# Fitting a minibinder to the loops of a DUF3168 protein

The surface this binder covers is made mostly of loops, with charged side chains, serines and exposed isoleucines lying close together. It belongs to a DUF3168 domain-containing protein from Hyphomicrobiales, and the binder is a helical protein of 80 residues. Every structure and outcome here is a computer prediction, untested by experiment.

Target sequence: MSAPSHELVGLATARLRTYAPLTALIGANRVFLRVPDEERPPYVAMGEAVTRRSDVTCRRSTTVDLTVHAYSISSNSLQDVRAIADAVATALHDYPLALPTKRLVTLEHHGERVFYDVDGITGHAVVDFAAIIETP

Starting binder: MDPTIREFRRMADEHLRARAEGAPPGRVDDLLYEAVRFAKRSFKEYAEEGTGEAERRYRALEREFRRFVRRLARALAALQ

Folding the sequences together gives this model.
Amino acid sequence: MSAPSHELVGLATARLRTYAPLTALIGANRVFLRVPDEERPPYVAMGEAVTRRSDVTCRRSTTVDLTVHAYSISSNSLQDVRAIADAVATALHDYPLALPTKRLVTLEHHGERVFYDVDGITGHAVVDFAAIIETP
Amino acid sequence: MDPTIREFRRMADEHLRARAEGAPPGRVDDLLYEAVRFAKRSFKEYAEEGTGEAERRYRALEREFRRFVRRLARALAALQ
């Protein structure tokens, strides 16, 4: 991962771990960079962060596409992950993450998909974000 | 009958019965998770063994798992 995407993922993870509406749904310490083996849902997993360099006149910026995943196995799996996805989107959309060495210009929620995973039982949400990050 | 198939059917039936009888949500969710976990562990064991018999058992369990998913989908649709 590039340095911009690494900083973004780290700070986004920390924000999600402290966002009370989310932790009320999934419990404390349930946002993972790497999901433990056999971890029981519900939880959130940080997804892929795809970096695109943007070379514009007078500016040095990077676009990072970030996904965040939510999972639930319950009586109402889809309803659960829709609520989790909404909390994730609210936590990060326009949130001013203080990146250590870069400047976050924008962080926008771009949409989500909610569906059953391939097993037909696990509820799964993919929440999409786009960030614009400038190197000072 | 394969003892794994018998046990999975028992777990699936227990979950669906608990759901139909309005058992507490925590109980219903625990039964669902345990059935899914049991099946996933069994699939992994069969895949790691890699014999023709293990493959047949894998496919048999897969059919049972798909049957459970269909039963669950019908139960959820009935609440709509």

At the outset, the binder's second helix runs past the target's Glu38, Arg40, Ser74 and Ser75, and joins the third helix in covering the target's Ile121. Each round edits the current lead, initially this starting binder, and is judged against it.

## The serine pair and the binder's outer surface

Round 1 puts glutamine in place of Asp29 on helix 2. The aspartate rests against the target's Ser74 and hydrogen-bonds to Ser75, including its backbone. The modelled interaction gets far weaker, and the edit is dropped. The variant has no reliable placement on the target, which suggests that a short, charged hydrogen-bond acceptor helps anchor the complex.

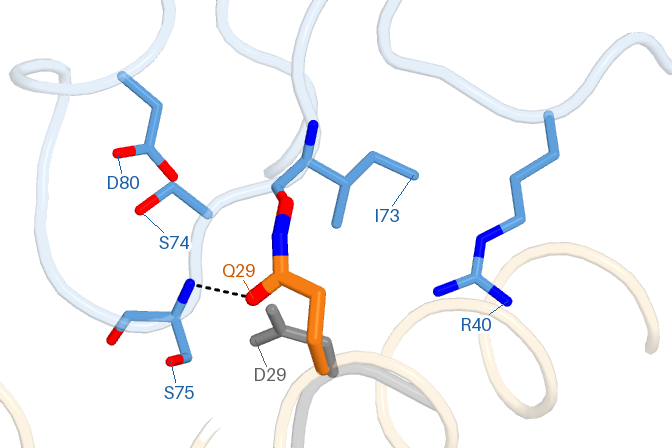
Glutamine in place of Asp29 near the target's Ile73, Ser74 and Ser75, with the old side chain gray, the new one orange and target residues blue. These views use one predicted model apiece and draw its polar contacts as dashes; the description keeps to bonds found in a majority of the models.

In round 2, glutamate takes the place of Ala77, a helix 3 residue with no lasting target contact. Predicted binding holds steady, so alanine stays. The glutamate finds no partner on the target either.

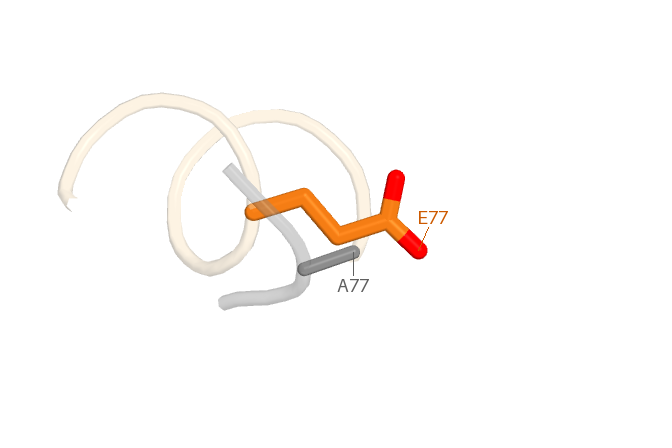
Glutamate in place of Ala77, with no target residue near enough to draw.

## The loop from Glu38 to Pro41

Round 3 combines tryptophan in place of Tyr33, arginine in place of Lys44 and lysine in place of Leu76. The tyrosine hydrogen-bonds to the backbone of the target's Glu38 and leans on its Arg40. Lys44 has no regular partner, and Leu76 only grazes the target's Ser75 and Tyr116. This variant is expected to be a stronger binder and becomes the current lead.

Trp33 now spreads across the target's Glu38, Glu39, Arg40, Pro41 and Ile73. Arg44 forms a salt bridge with the target's Glu38, and Lys76 hydrogen-bonds to its Tyr116, while the binder's Arg19 loses its contact with the target's Ser75. Broader ring packing and new polar pairings could both help, but no single edit can take the credit.

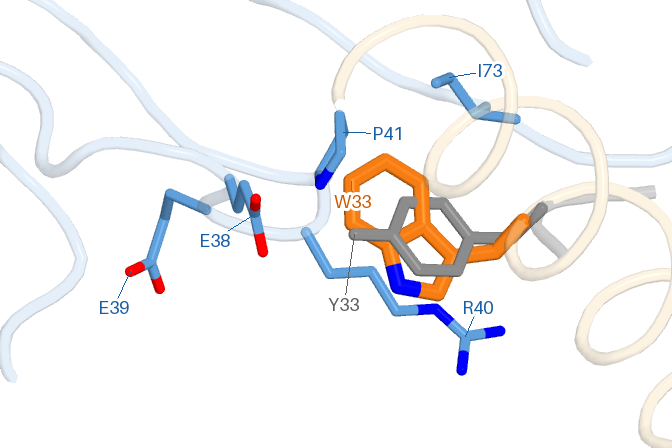
Tryptophan in place of Tyr33, beside the target's Glu38 to Pro41 and Ile73.

Round 4 tries valine in place of Ala75, which makes no consistent contact from helix 3. The modelled interaction is about the same, and the edit is set aside. Valine also stays clear of the target.

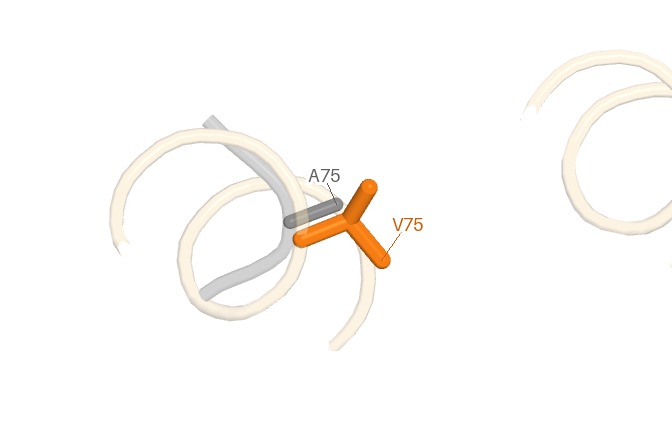
Valine in place of Ala75, with no target residue in drawing range.

Lysine stands in place of Arg37 in round 5, where the arginine just brushes the target's Glu38. Expected binding hardly moves, and arginine remains. Lysine keeps both the positive charge and the glancing contact, which probably explains the similarity.

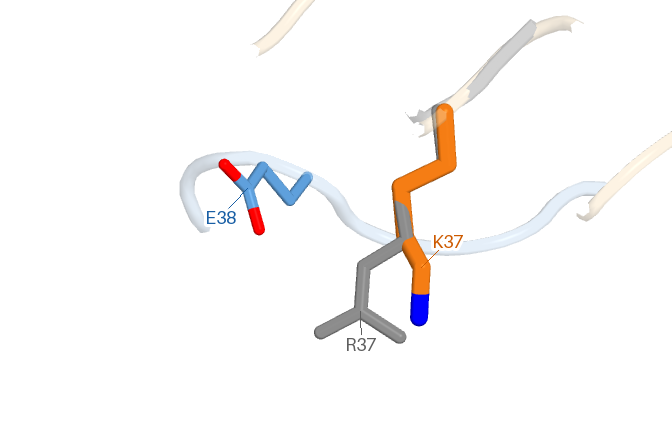
Lysine in place of Arg37, next to the target's Glu38.

## From Ser74 across to Arg40 and Glu38

Round 6 places arginine in place of Leu72, a helix 3 residue lying against the target's Ile121. The modelled interaction gets stronger, and the edit is carried forward. Arg72 hydrogen-bonds to the backbone of the target's Ser74, and the binder's Lys76 shifts from the target's Tyr116 to the Ser75 backbone. Exposed loop carbonyls make good hydrogen-bond acceptors, so a long, flexible donor likely suits this spot.

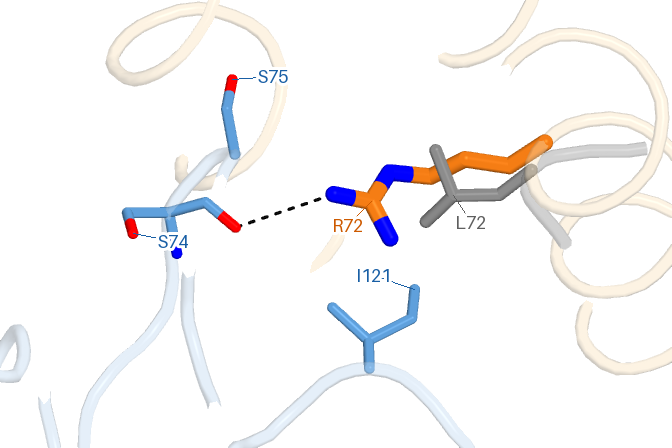
Arginine in place of Leu72, among the target's Ser74, Ser75 and Ile121.

Round 7 brings glutamate in place of Asp30, which forms a salt bridge with the target's Arg40. The variant is expected to bind about as well, and aspartate is retained. Glutamate makes only faint contact with Arg40, so the exact geometry of this pair may matter little.

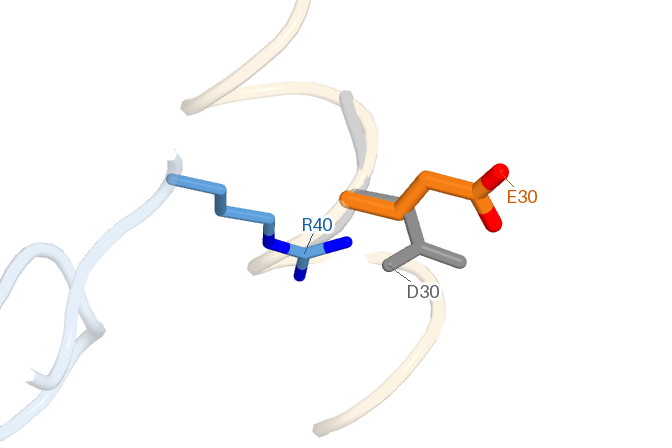
Glutamate in place of Asp30, near the target's Arg40.

Round 8 has aspartate in place of Trp33, tyrosine in place of Phe65 and serine in place of Arg72. The tryptophan covers the target's Glu38 loop and Ile73, the phenylalanine lies on its Asp119 and Ile121, and the arginine bonds to its Ser74 backbone. A far weaker binder is predicted, and all three edits are discarded.

No dependable arrangement of the complex emerges. Aspartate trades a broad ring for a negative charge beside the target's glutamates, and serine is probably too short to reach Ser74, but the blame cannot be divided among the edits.

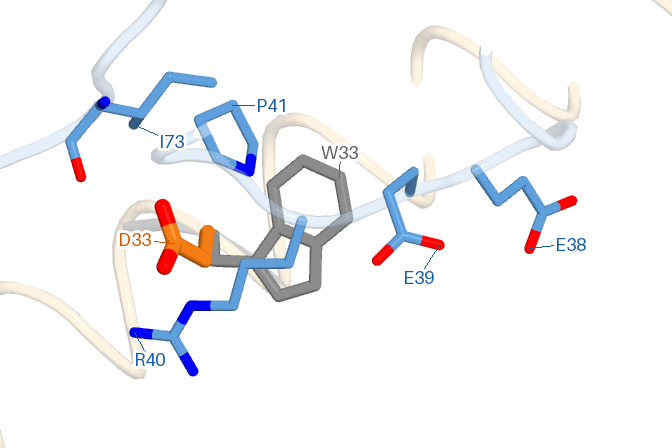
Aspartate in place of Trp33, overlaid on the earlier design's pose beside the target's Glu38 to Pro41 and Ile73.

Round 9 tests tyrosine in place of Arg37, which by now rests on the target's Glu38. The modelled interaction is essentially unchanged, so the current lead stands. Tyrosine also rests on Glu38, though the binder's Arg41 loses its salt bridge there. Position 37 apparently does not need a positive charge.

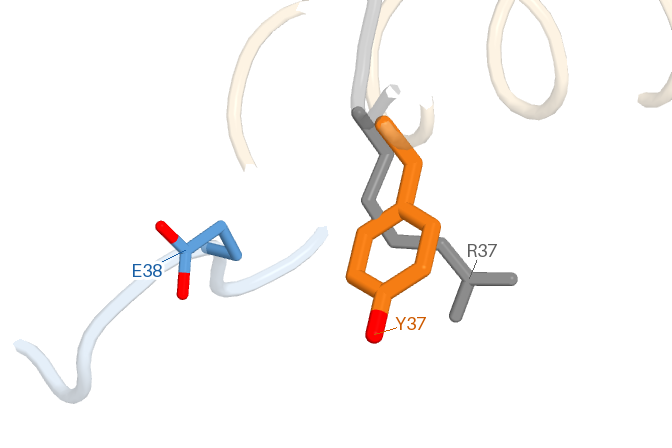
Tyrosine in place of Arg37, alongside the target's Glu38.

## Helix 1 and the polar rim

Round 10 introduces leucine in place of Arg19 on helix 1, now without steady target contact. The result is expected to be a stronger binder and takes over as the current lead. Leucine does not engage the target either, so the contacts leave this gain unexplained.

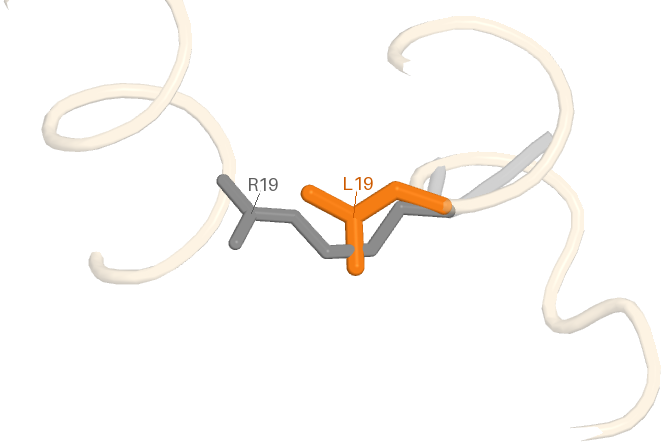
Leucine in place of Arg19, with no target residue close enough to show.

Round 11 restores lysine in place of Arg44, the helix 2 residue paired with the target's Glu38. Predicted strength stays level, and arginine is kept. Lysine forms a salt bridge with the target's Asp37 instead, suggesting that this acidic stretch accepts either basic side chain.

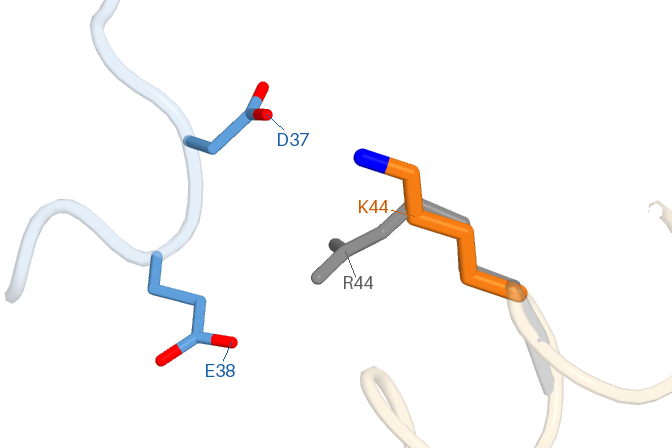
Lysine in place of Arg44, near the target's Asp37 and Glu38.

Round 12 joins glutamate in place of Asp29, glutamine in place of Asp30 and glycine in place of Arg66. The aspartates engage the target's serine pair and Arg40 respectively, while Arg66 has no steady partner. The modelled interaction gets weaker, and none of the edits is kept.

Glu29 still touches the target's Ser74 and bonds to the Ser75 backbone, but the other hydrogen bond to Ser75 disappears, and the binder's Leu32 leaves Ser74. Gln30 offers the target's Arg40 a hydrogen bond rather than a salt bridge. Gly66 touches nothing on the target but may loosen helix 3. Any of these could contribute.

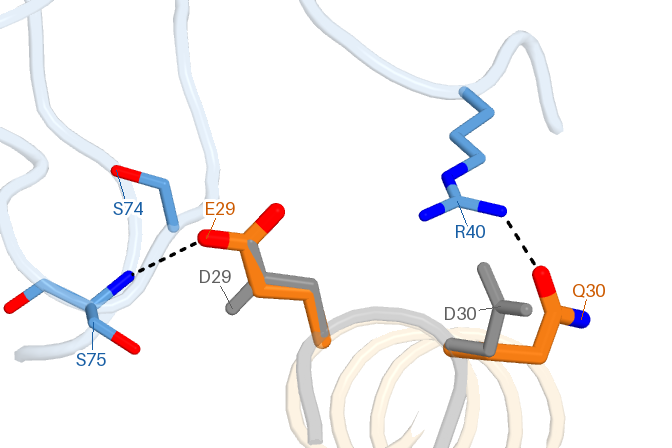
Glutamate in place of Asp29 and glutamine in place of Asp30, with the target's Arg40, Ser74 and Ser75.

## Helix 3, from Asp119 to Ser75

Round 13 edits that last position alone, with glutamine in place of the unpartnered Arg66. The modelled interaction neither gains nor loses much, and the edit is left behind. Glutamine skims the target's Val118 and Asp119, probably too lightly to matter.

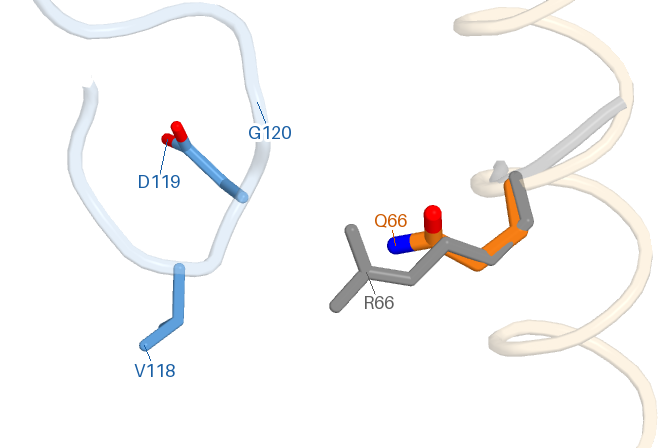
Glutamine in place of Arg66, near the target's Val118, Asp119 and Gly120.

Round 14 offers asparagine in place of the same Arg66, still free of lasting contacts. Again a comparable binder is predicted, and arginine stays. Asparagine has no steady partner either, consistent with a position on the fringe of the interface.

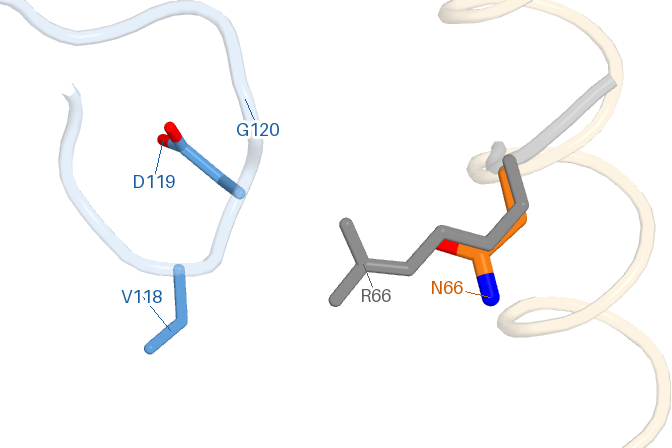
Asparagine in place of Arg66, with the target's Val118, Asp119 and Gly120.

Round 15 sets valine in place of Phe65, whose ring lies over the target's Asp119 and Ile121. This is expected to be a weaker binder, so phenylalanine remains. Valine scarcely reaches Asp119 and loses Ile121. The binder's Val36 and Phe68 move against Ile121 while its Arg72 lets go, a rearrangement that apparently cannot replace the ring.

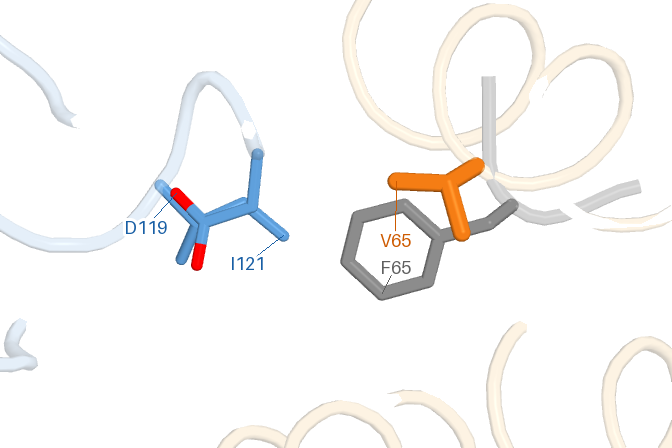
Valine in place of Phe65, facing the target's Asp119 and Ile121.

In round 16, arginine goes in place of Lys76, which hydrogen-bonds to the backbone of the target's Ser75. Little changes in the modelled interaction, and lysine is retained. Arginine makes the same bond, so either long donor seems to serve.

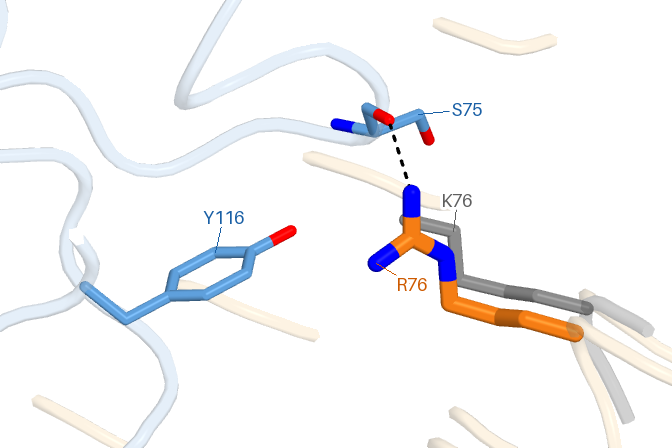
Arginine in place of Lys76, near the target's Ser75 and Tyr116.

Round 17 uses tryptophan in place of Phe65, the ring covering the target's Asp119 and Ile121. Expected binding is much the same, and the edit is not adopted. Tryptophan keeps that packing and adds a hydrogen bond to the Asp119 backbone, while the binder's Val36 meets the target's Ile73. Alongside the valine result, this suggests that a large ring matters here and the extra bond adds little.

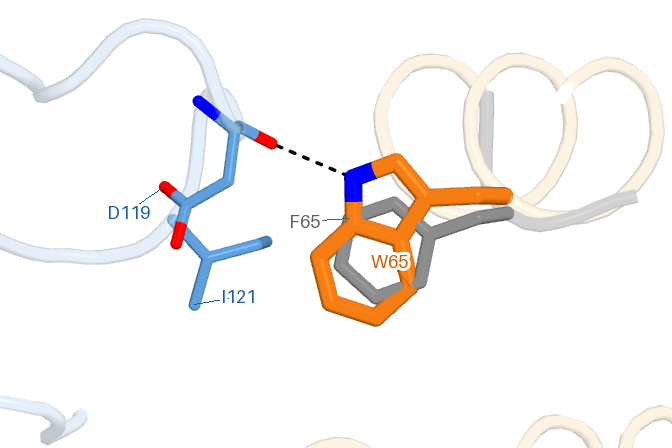
Tryptophan in place of Phe65, against the target's Asp119 and Ile121.

Round 18 puts phenylalanine in place of Arg72, which bonds to the target's Ser74 backbone and now also leans on its Ile121. The modelled interaction gets far weaker, and arginine stays.

The ring settles against the target's Ser75 and Ile121, with new packing from the binder's Lys76 and Val36 respectively. However, the Ser74 bond is gone, and the binder's Asp29 loses a hydrogen bond to Ser75. Leucine was tolerated here without the Ser74 bond, so the rigid ring probably also crowds the serine loop.

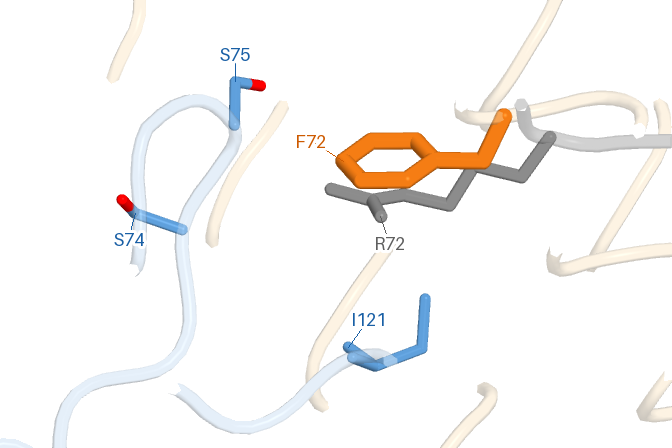
Phenylalanine in place of Arg72, among the target's Ser74, Ser75 and Ile121.

## The whole interface

The best design overall is the one from round 10, carrying Leu19, Trp33, Arg44, Arg72 and Lys76. It is expected to be a far stronger binder than the starting design, and its interface is predicted with confidence.

Final binder: MDPTIREFRRMADEHLRALAEGAPPGRVDDLLWEAVRFAKRSFREYAEEGTGEAERRYRALEREFRRFVRRRARAKAALQ

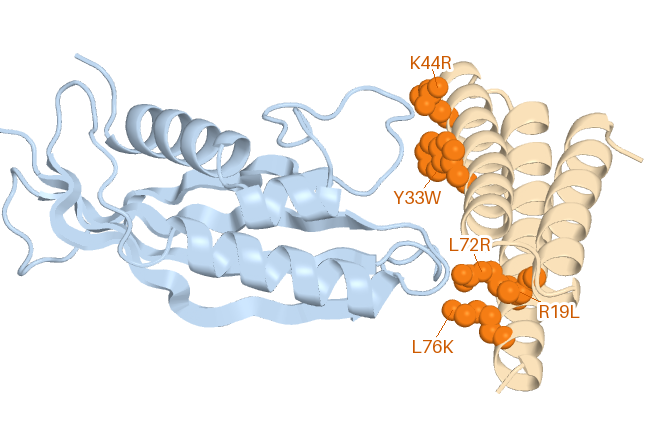
The final complex, with the target pale blue, the binder pale orange and side chains that differ from the start as orange spheres.

At the target's Ser74 and Ser75, the predictions favor a short acidic side chain at binder position 29 and long hydrogen-bond donors nearby: arginine at 72, and lysine or arginine at 76. Over the target's Ile121, they favor a large aromatic at binder position 65, accompanied by Leu32 and Val69, which were never varied.

Along the target's Glu38 loop, the favored design lays tryptophan at binder position 33, although that edit was never tested alone. Complementary charges surround the packing: the binder's Asp30 meets the target's Arg40, its Arg41 and Arg44 meet the target's Glu38, and its Lys40 meets the target's Asp119. Leucine at binder position 19 is favored for reasons the contacts do not reveal, while positions 37, 66, 75 and 77 tolerate the single edits tried.

The predictions argue against glutamine at binder position 29, a small side chain like valine at 65 and a rigid ring at 72. Above all, they favor keeping the hydrogen bonds to the target's serine loop intact.